The target is a Nudix hydrolase domain-containing protein from Pentapetalae.

Target sequence: MVVLVSRSGRHLQRYNKGRRQVVGCIPYRYKDNFDLSMGDEDAFEVLLISPQRKGKGLLFPKGGWEKDETIEVAARRETIEEAGVCGDIEGKLGTWYFENKNGDTAYEGHMFPLFVKEELDLWPEKDIRERFWMSVQEARKLCQQGWMKEALEMLVSRLTSQCRRTKIDLFSRINRGSSGHGTVLRLGCRAQVLTPPPPPSPAEEA

Starting minibinder: MSQEEIEDFLEHGYKMFMENIEKIQNSDDKNETGKEVFRETLKEMGVKDSAQLQFAFMRVLRDVLAAQ

The two are predicted to dock like this:
């Protein structure tokens, strides 16, 4: 799938209980030079794009989930079309409900992390959108809508809890050897089994 | 890299870190010394460098040093 053209087939749109189905990604990357002075959120950036209409903040790439594609294919397609990036789709962040400005169209949005592996120089919407890599703190300020900020927080929580299980195991050995206070540490050692699952993979992309 | 592969790397990396903890604590530049240990861990395990692995490793180091 080298180049996608935006599709205009409204007859292919999915609905669930009157809500138009939307899929999107939060594209992200790790920064090269994490060091001992940094907080966990400083380790990565996310990609936002400009909206087609002026005067709005920035948004994550998203678009209609169409009848002739799986949810992951749709999420990849919209991300390539709008932001020109490809990569690994990871476990779903959640589902959010929102409306258009007039309140006459209801949406159900499914959002996924996308670990970016390639940035394209040419993509379908390059001429009408800009893309911006930015810190989590900047993204919080510039995200267009509250539900997108919630999706960002889910991603941040997941990425910062990654490998926490191993860290907790190491600290648990140190603490048990000295004090034996299992009650509090067991609660604090409740590892985030919420480490992101690998993306669903029909074959080997896990 | 799978989550399991990252965890395996960090288990070995923790061993490397603890073997070098005095060197790191006594270093004038703990960031660079920690990154030297990270690079040696990559070499011993035959693993390709990545920003994800560096974050995972250096975060553990940061937190262990802060707990001292």
């Amino acid at each position: 799938m080298v180049v996608l053209v935006s599709r205009s087939g409204r007859h292919l749109q999915r609905y669930n209980k009157g809500r138009r189905q939307v899929v999107g990604c939060i594209p992200y990357r790790y920064k090269d030079n994490f060091d001992l002075s940094m907080g966990d959120e400083d380790a990565f950036e996310v990609l936002l794009i400009s909206p087609q209409r002026k005067g709005k903040g920035l948004l994550f790439p998203k678009g209609g989930w169409e009848k002739d594609e799986t949810i992951e294919v749709a999420a990849r397609r919209e991300t390539i079309e709008e932001a020109g990036v490809c990569g690994d789709i990871e476990g779903k962040l959640g589902t959010w409900y929102f409306e258009n400005k007039n309140g006459d169209t209801a949406y159900e949005g499914h959002m996924f992390p996308l670990f970016v592996k390639e940035e394209l120089d040419l993509w379908p919407e390059k001429d009408i959108r800009e893309r911006f890599w930015m810190s989590v703190q900047e993204a919080r300020k510039l995200c267009q809508q509250g539900w997108m900020k919630e999706a960002l927080e889910m991603l941040v929580s997941r990425l910062t809890s990654q490998c926490r299980r191993t860290k907790i195991d190491l600290f648990s050995r140190i603490n048990r050897g000295s004090s034996g206070h299992g009650t509090v540490l067991r609660l604090g050692c409740r590892a985030q089994v919420l480490t992101p699952p690998p993306p669903p993979s029909p074959a080997e992309e896990a | 890299m799978s989550q399991e592969e990252i965890e395996d790397f960090l288990e070995h990396g923790y061993k490397m870190f603890m073997e070098n903890i005095e060197k790191i604590q006594n270093s004038d530049d703990k960031n660079e010394t920690g990154k030297e240990v990270f690079r040696e861990t990559l070499k011993e395990m035959g693993v390709k460098d990545s920003a994800q692995l560096q974050f995972a490793f250096m975060r553990v180091l940061r937190d262990v040093l802060a707990a001292q």

Every structure and every effect on binding described here is computed, not measured.

The first variant, Glu7Lys, has a predicted interface about as good as that of the baseline, the best design so far, and is not kept. Glu7, in binder helix 1, has no steady partner, whereas lysine lies against target Arg173 and forms a salt bridge with Asp169. The binder shifts and its Tyr14 leaves target Leu170, which may offset the gain.

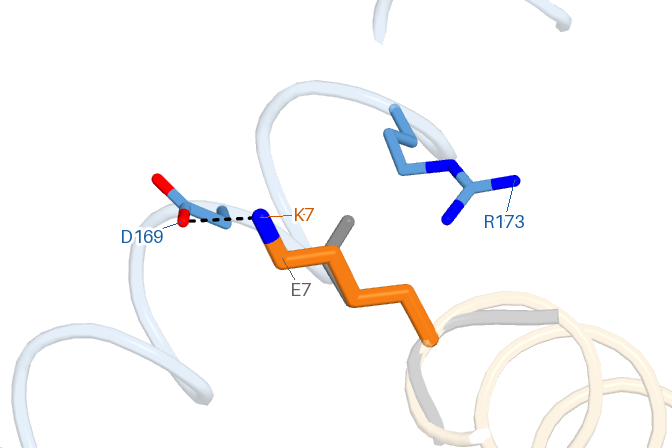
Glu7Lys beside target Asp169 and Arg173 (blue), with the old side chain (gray) overlaid on the pose of the new one (orange). These views use one predicted model apiece and draw its polar contacts as dashes; the discussion ignores those that don't recur across predictions.

There is reason to expect that Asp63Ile, in helix 3, makes binding much weaker. Isoleucine still touches target Lys167 and Phe171 but cannot reproduce the aspartate's salt bridge to Lys167, and the pose moves. Charge pairing seems to matter more here than added hydrophobic surface.

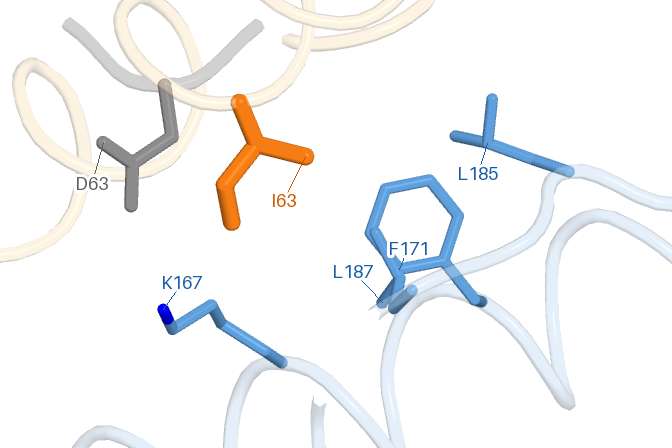
Asp63Ile with target Lys167 and Phe171.

According to the structural model, Asn31Asp greatly decreases binding. In helix 2, Asn31 rests against target Asp35 and Leu36 and hydrogen-bonds to the Leu36 backbone. The variant cannot be placed reliably, but losing the amide donor and setting a negative charge beside Asp35 are plausible causes.

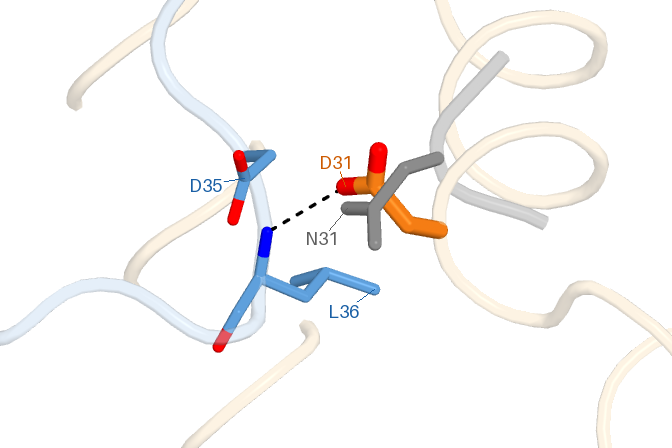
Asn31Asp with target Asp35 and Leu36.

Our model estimates that Gln54Phe sharply diminishes binding. This helix 3 swap trades a hydrogen bond to the backbone of target Phe34 for packing against that residue. As the binder shifts, its Lys35 also loses a bond to that backbone, suggesting that the ring poorly replaces these polar links.

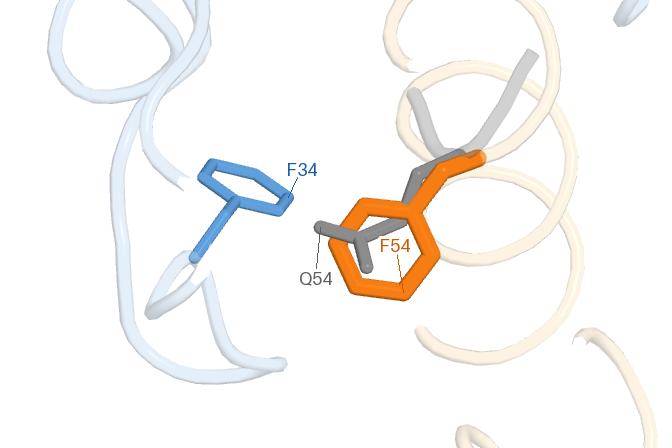
Gln54Phe with target Phe34, the old binder overlaid on the new pose.

With Ala51Val, the computed interface is likely far worse than the baseline's. Ala51, in binder helix 3, sits against target Tyr30. A branched side chain may fit badly there, although the variant yields no dependable pose to confirm it.

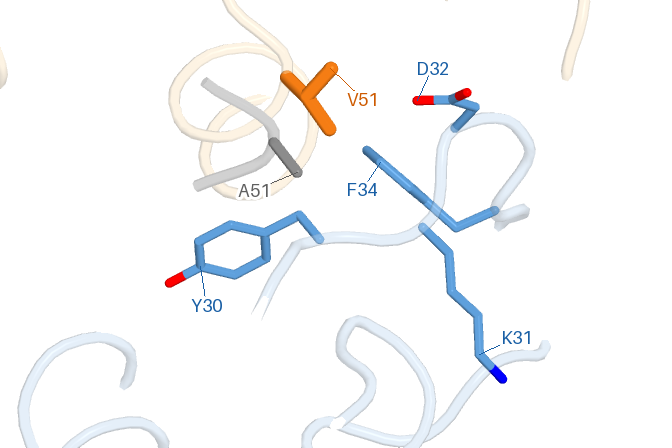
Ala51Val with target Tyr30, Lys31, Asp32 and Phe34.

Arg59Ser, in helix 3, is expected to make binding stronger. Arginine pairs with target Asp40 and bonds to the Thr160 backbone, but lies near the like charge of Arg164. Serine instead hydrogen-bonds to target Lys167, and the shifted binder gains links from its Gln3 to target Thr166 and its Glu7 to target Arg173. Relief of repulsion and the new seating may outweigh the lost bonds. This variant becomes the baseline.

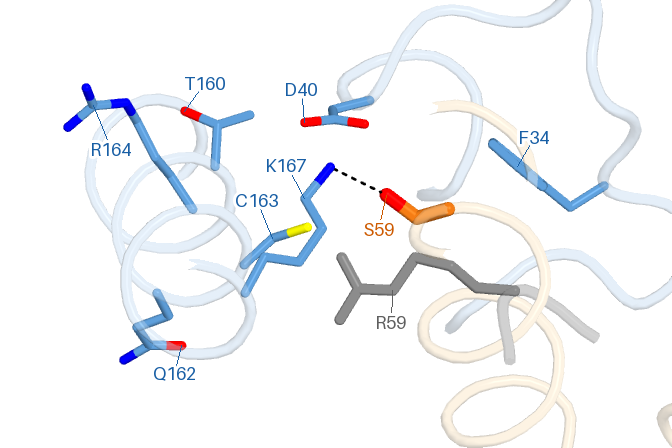
Arg59Ser with target Asp40, Thr160, Arg164 and Lys167.

In the structural model, Val60Phe decreases binding substantially. The helix 3 valine nestles among target Lys167, Leu170 and Phe171. Phenylalanine reaches Ile174 but leaves Lys167, and binder Asn31 loses its bond to target Leu36. The larger ring appears to lever the binder out of position.

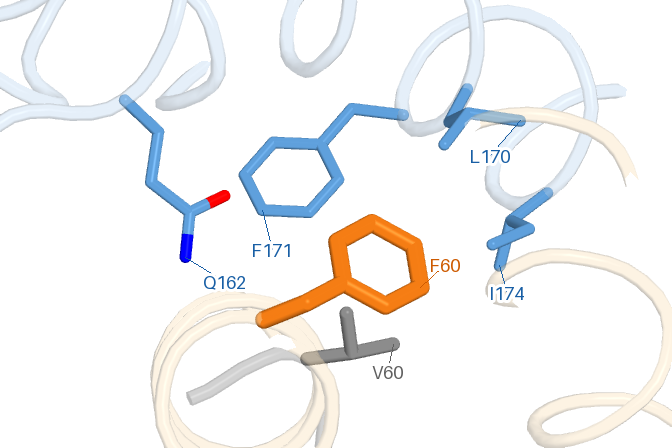
Val60Phe with target Leu170, Phe171 and Ile174, the old binder overlaid on the new pose.

We estimate from the model that Leu61Phe with Arg62Pro greatly diminishes binding. Binder position 61 loses steady contact with target Leu36. Proline still touches Leu36 but forfeits arginine's salt bridge to target Asp40 and hydrogen bond to the Met38 backbone. It may also distort helix 3, though the two swaps' effects cannot be separated.

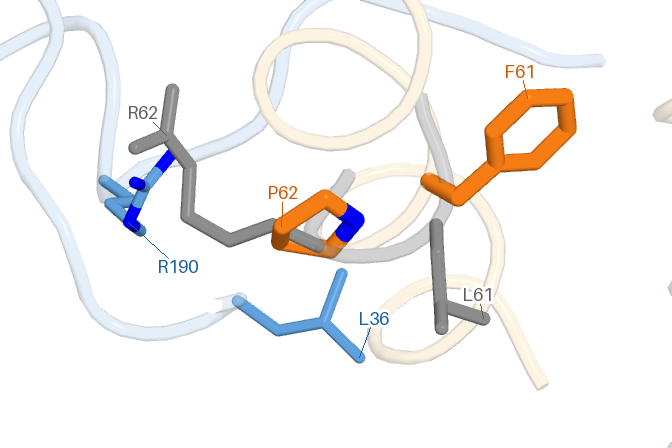
Leu61Phe and Arg62Pro with target Leu36 and Arg190, the old binder overlaid on the new pose.

The predicted interface for Leu61Met is likely better than the baseline's. Both side chains meet target Leu36, while binder Ser59 gains a hydrogen bond to target Asp40 and binder Asp63 loses its packing against target Lys167. Flexible methionine may let helix 3 settle more comfortably. The swap is carried forward.

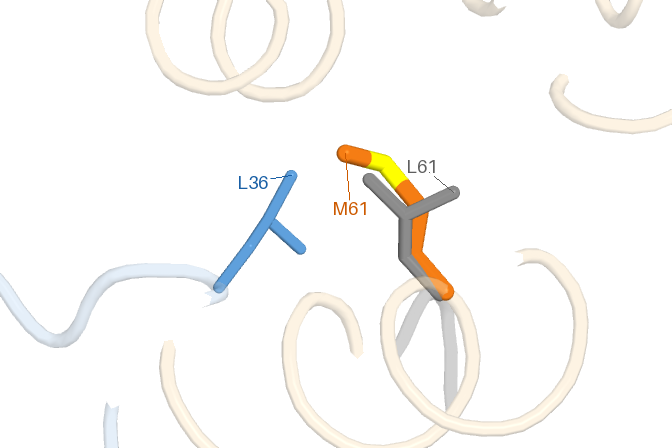
Leu61Met with target Leu36.

There is reason to expect that Tyr14Ile with Ala51Ile makes binding far weaker. In helix 1, Tyr14 lies against target Phe171 and Ile174, which isoleucine only grazes. Binder Ile51 keeps contact with target Tyr30, but binder Phe55 parts from target Phe34. Either swap could be responsible.

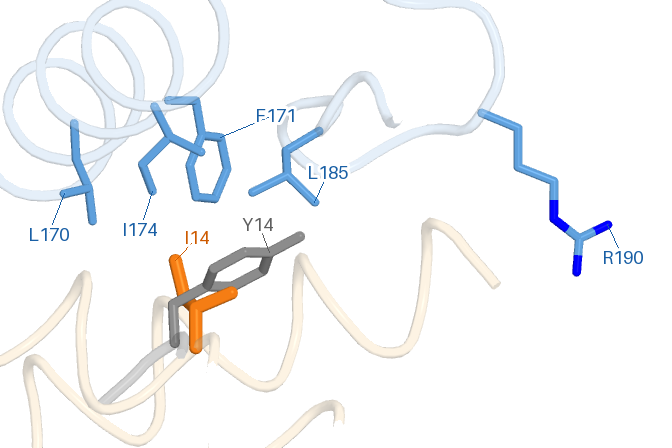
Tyr14Ile with target Leu170, Phe171, Ile174 and Leu185.

According to the structural model, Glu7Leu with Ala56Leu increases binding. Binder Leu7 removes a like charge near target Asp169 and packs against Asp169, Leu170 and Arg173, while binder Glu4 takes over the salt bridge to Arg173. In helix 3, Leu56 reaches target Cys163, where alanine had no steady contact. Both plausibly help, and the pair joins the baseline.

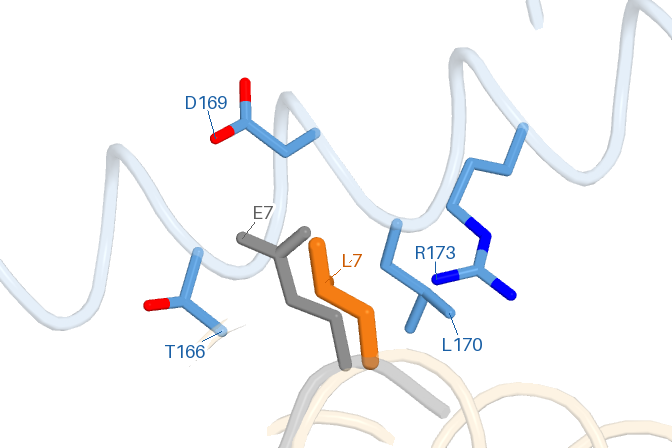
Glu7Leu with target Thr166, Asp169, Leu170 and Arg173.

Our model estimates that Phe38Tyr with Ala51Pro hardly changes binding. Neither ring at position 38, in helix 2, steadily engages the target, and proline meets target Tyr30 as alanine does. Its compact ring may be tolerable this early in helix 3. Neither swap is kept.

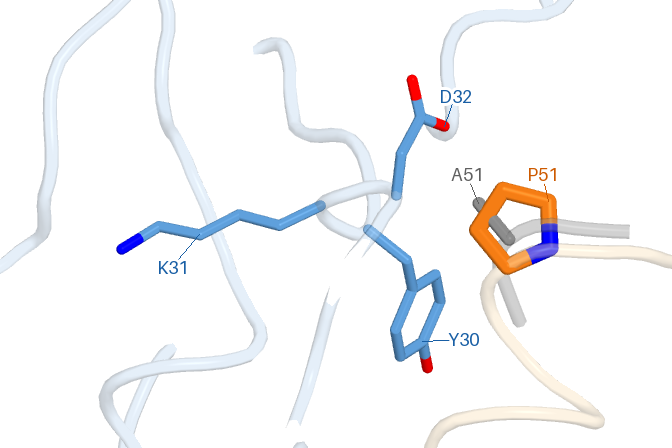
Ala51Pro with target Tyr30, Lys31 and Asp32.

For Tyr14Ile with Ala51Leu, the computed interface is likely much worse than the baseline's. Binder position 14 trades target Phe171 and Ile174 for Leu170. Leu51 spreads across target Tyr30, Asp32 and Phe34, while binder Asn31 loses its bond to target Leu36. Lost aromatic packing, crowding of the target loop, or both could explain the decline.

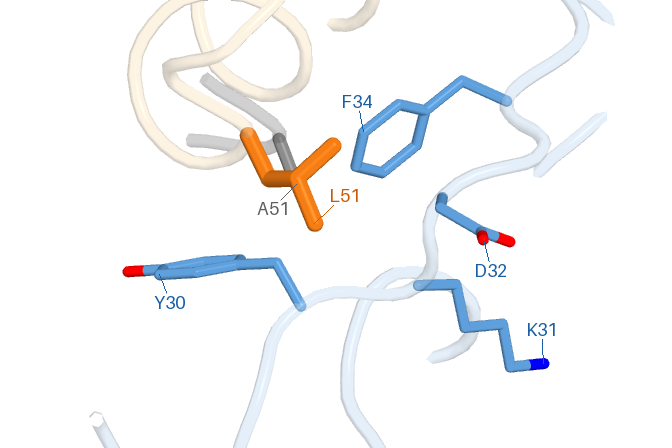
Ala51Leu with target Tyr30, Asp32 and Phe34.

Arg62Lys is expected to make binding neither stronger nor weaker. Lysine preserves the contact with target Leu36 and the bond to the Met38 backbone. It loses both the attraction to target Asp40 and the repulsion near Lys167, changes that may cancel. The baseline retains arginine.

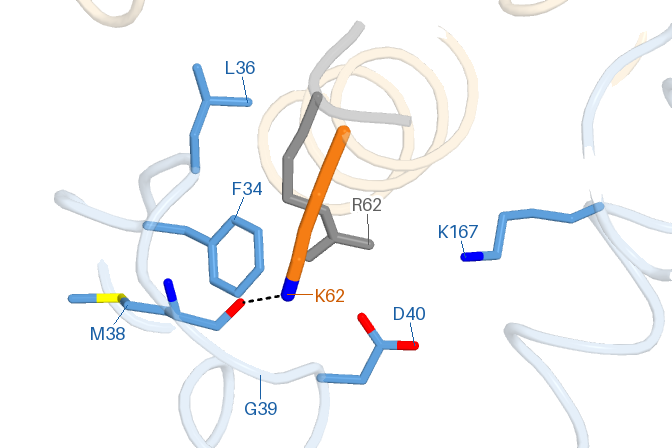
Arg62Lys with target Leu36, Met38, Asp40 and Lys167.

In the structural model, Val64Ile leaves binding essentially unaffected. The helix 3 valine only brushes target Phe171, and isoleucine makes fuller contact, while binder Ser59 slips away from target Phe34. The extra packing apparently adds little, and valine stays.

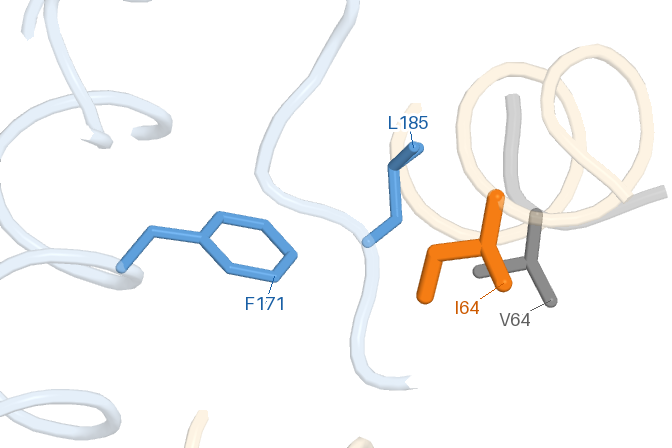
Val64Ile with target Phe171 and Leu185.

The best design overall carries Glu7Leu, Ala56Leu, Arg59Ser and Leu61Met. Its interface is modelled with confidence, and it is predicted to bind far better than the start.

Final sequence: MSQEEILDFLEHGYKMFMENIEKIQNSDDKNETGKEVFRETLKEMGVKDSAQLQFLFMSVMRDVLAAQ

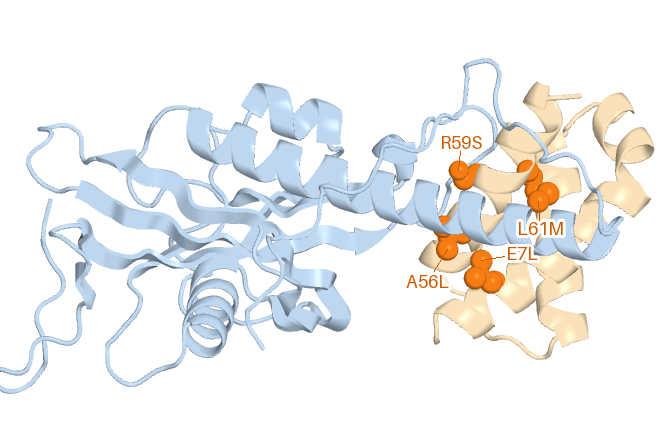
The final complex, with the target pale blue, the binder pale orange and side chains that differ from the start as orange spheres.

The predictions favor a binder that holds two parts of this target. Along the target helix from Cys163 to Ile174, they favor hydrophobic binder residues: Leu7, Leu10, Leu56, a modestly sized Val60 and probably an aromatic Tyr14. Acidic binder residues flank these, with Glu4, Asp8 and Glu11 pairing with target Arg173, and Asp63 with target Lys167. A small, polar Ser59 on the binder links target Lys167 and Asp40.

Along the target stretch from Tyr30 to Asp40, they favor packing by binder Phe55, Met58 and a compact residue at 51, with methionine preferred at 61. Binder Asn31, Lys35 and either arginine or lysine at 62 supply hydrogen bonds to the target loop's backbone. The predictions argue against aspartate at binder position 31, valine at 51, phenylalanine at 54 or 60, and isoleucine in place of the acid at 63. Isoleucine at 14, larger branched residues at 51, phenylalanine at 61 and proline at 62 are also suspect, though each appears only in paired swaps.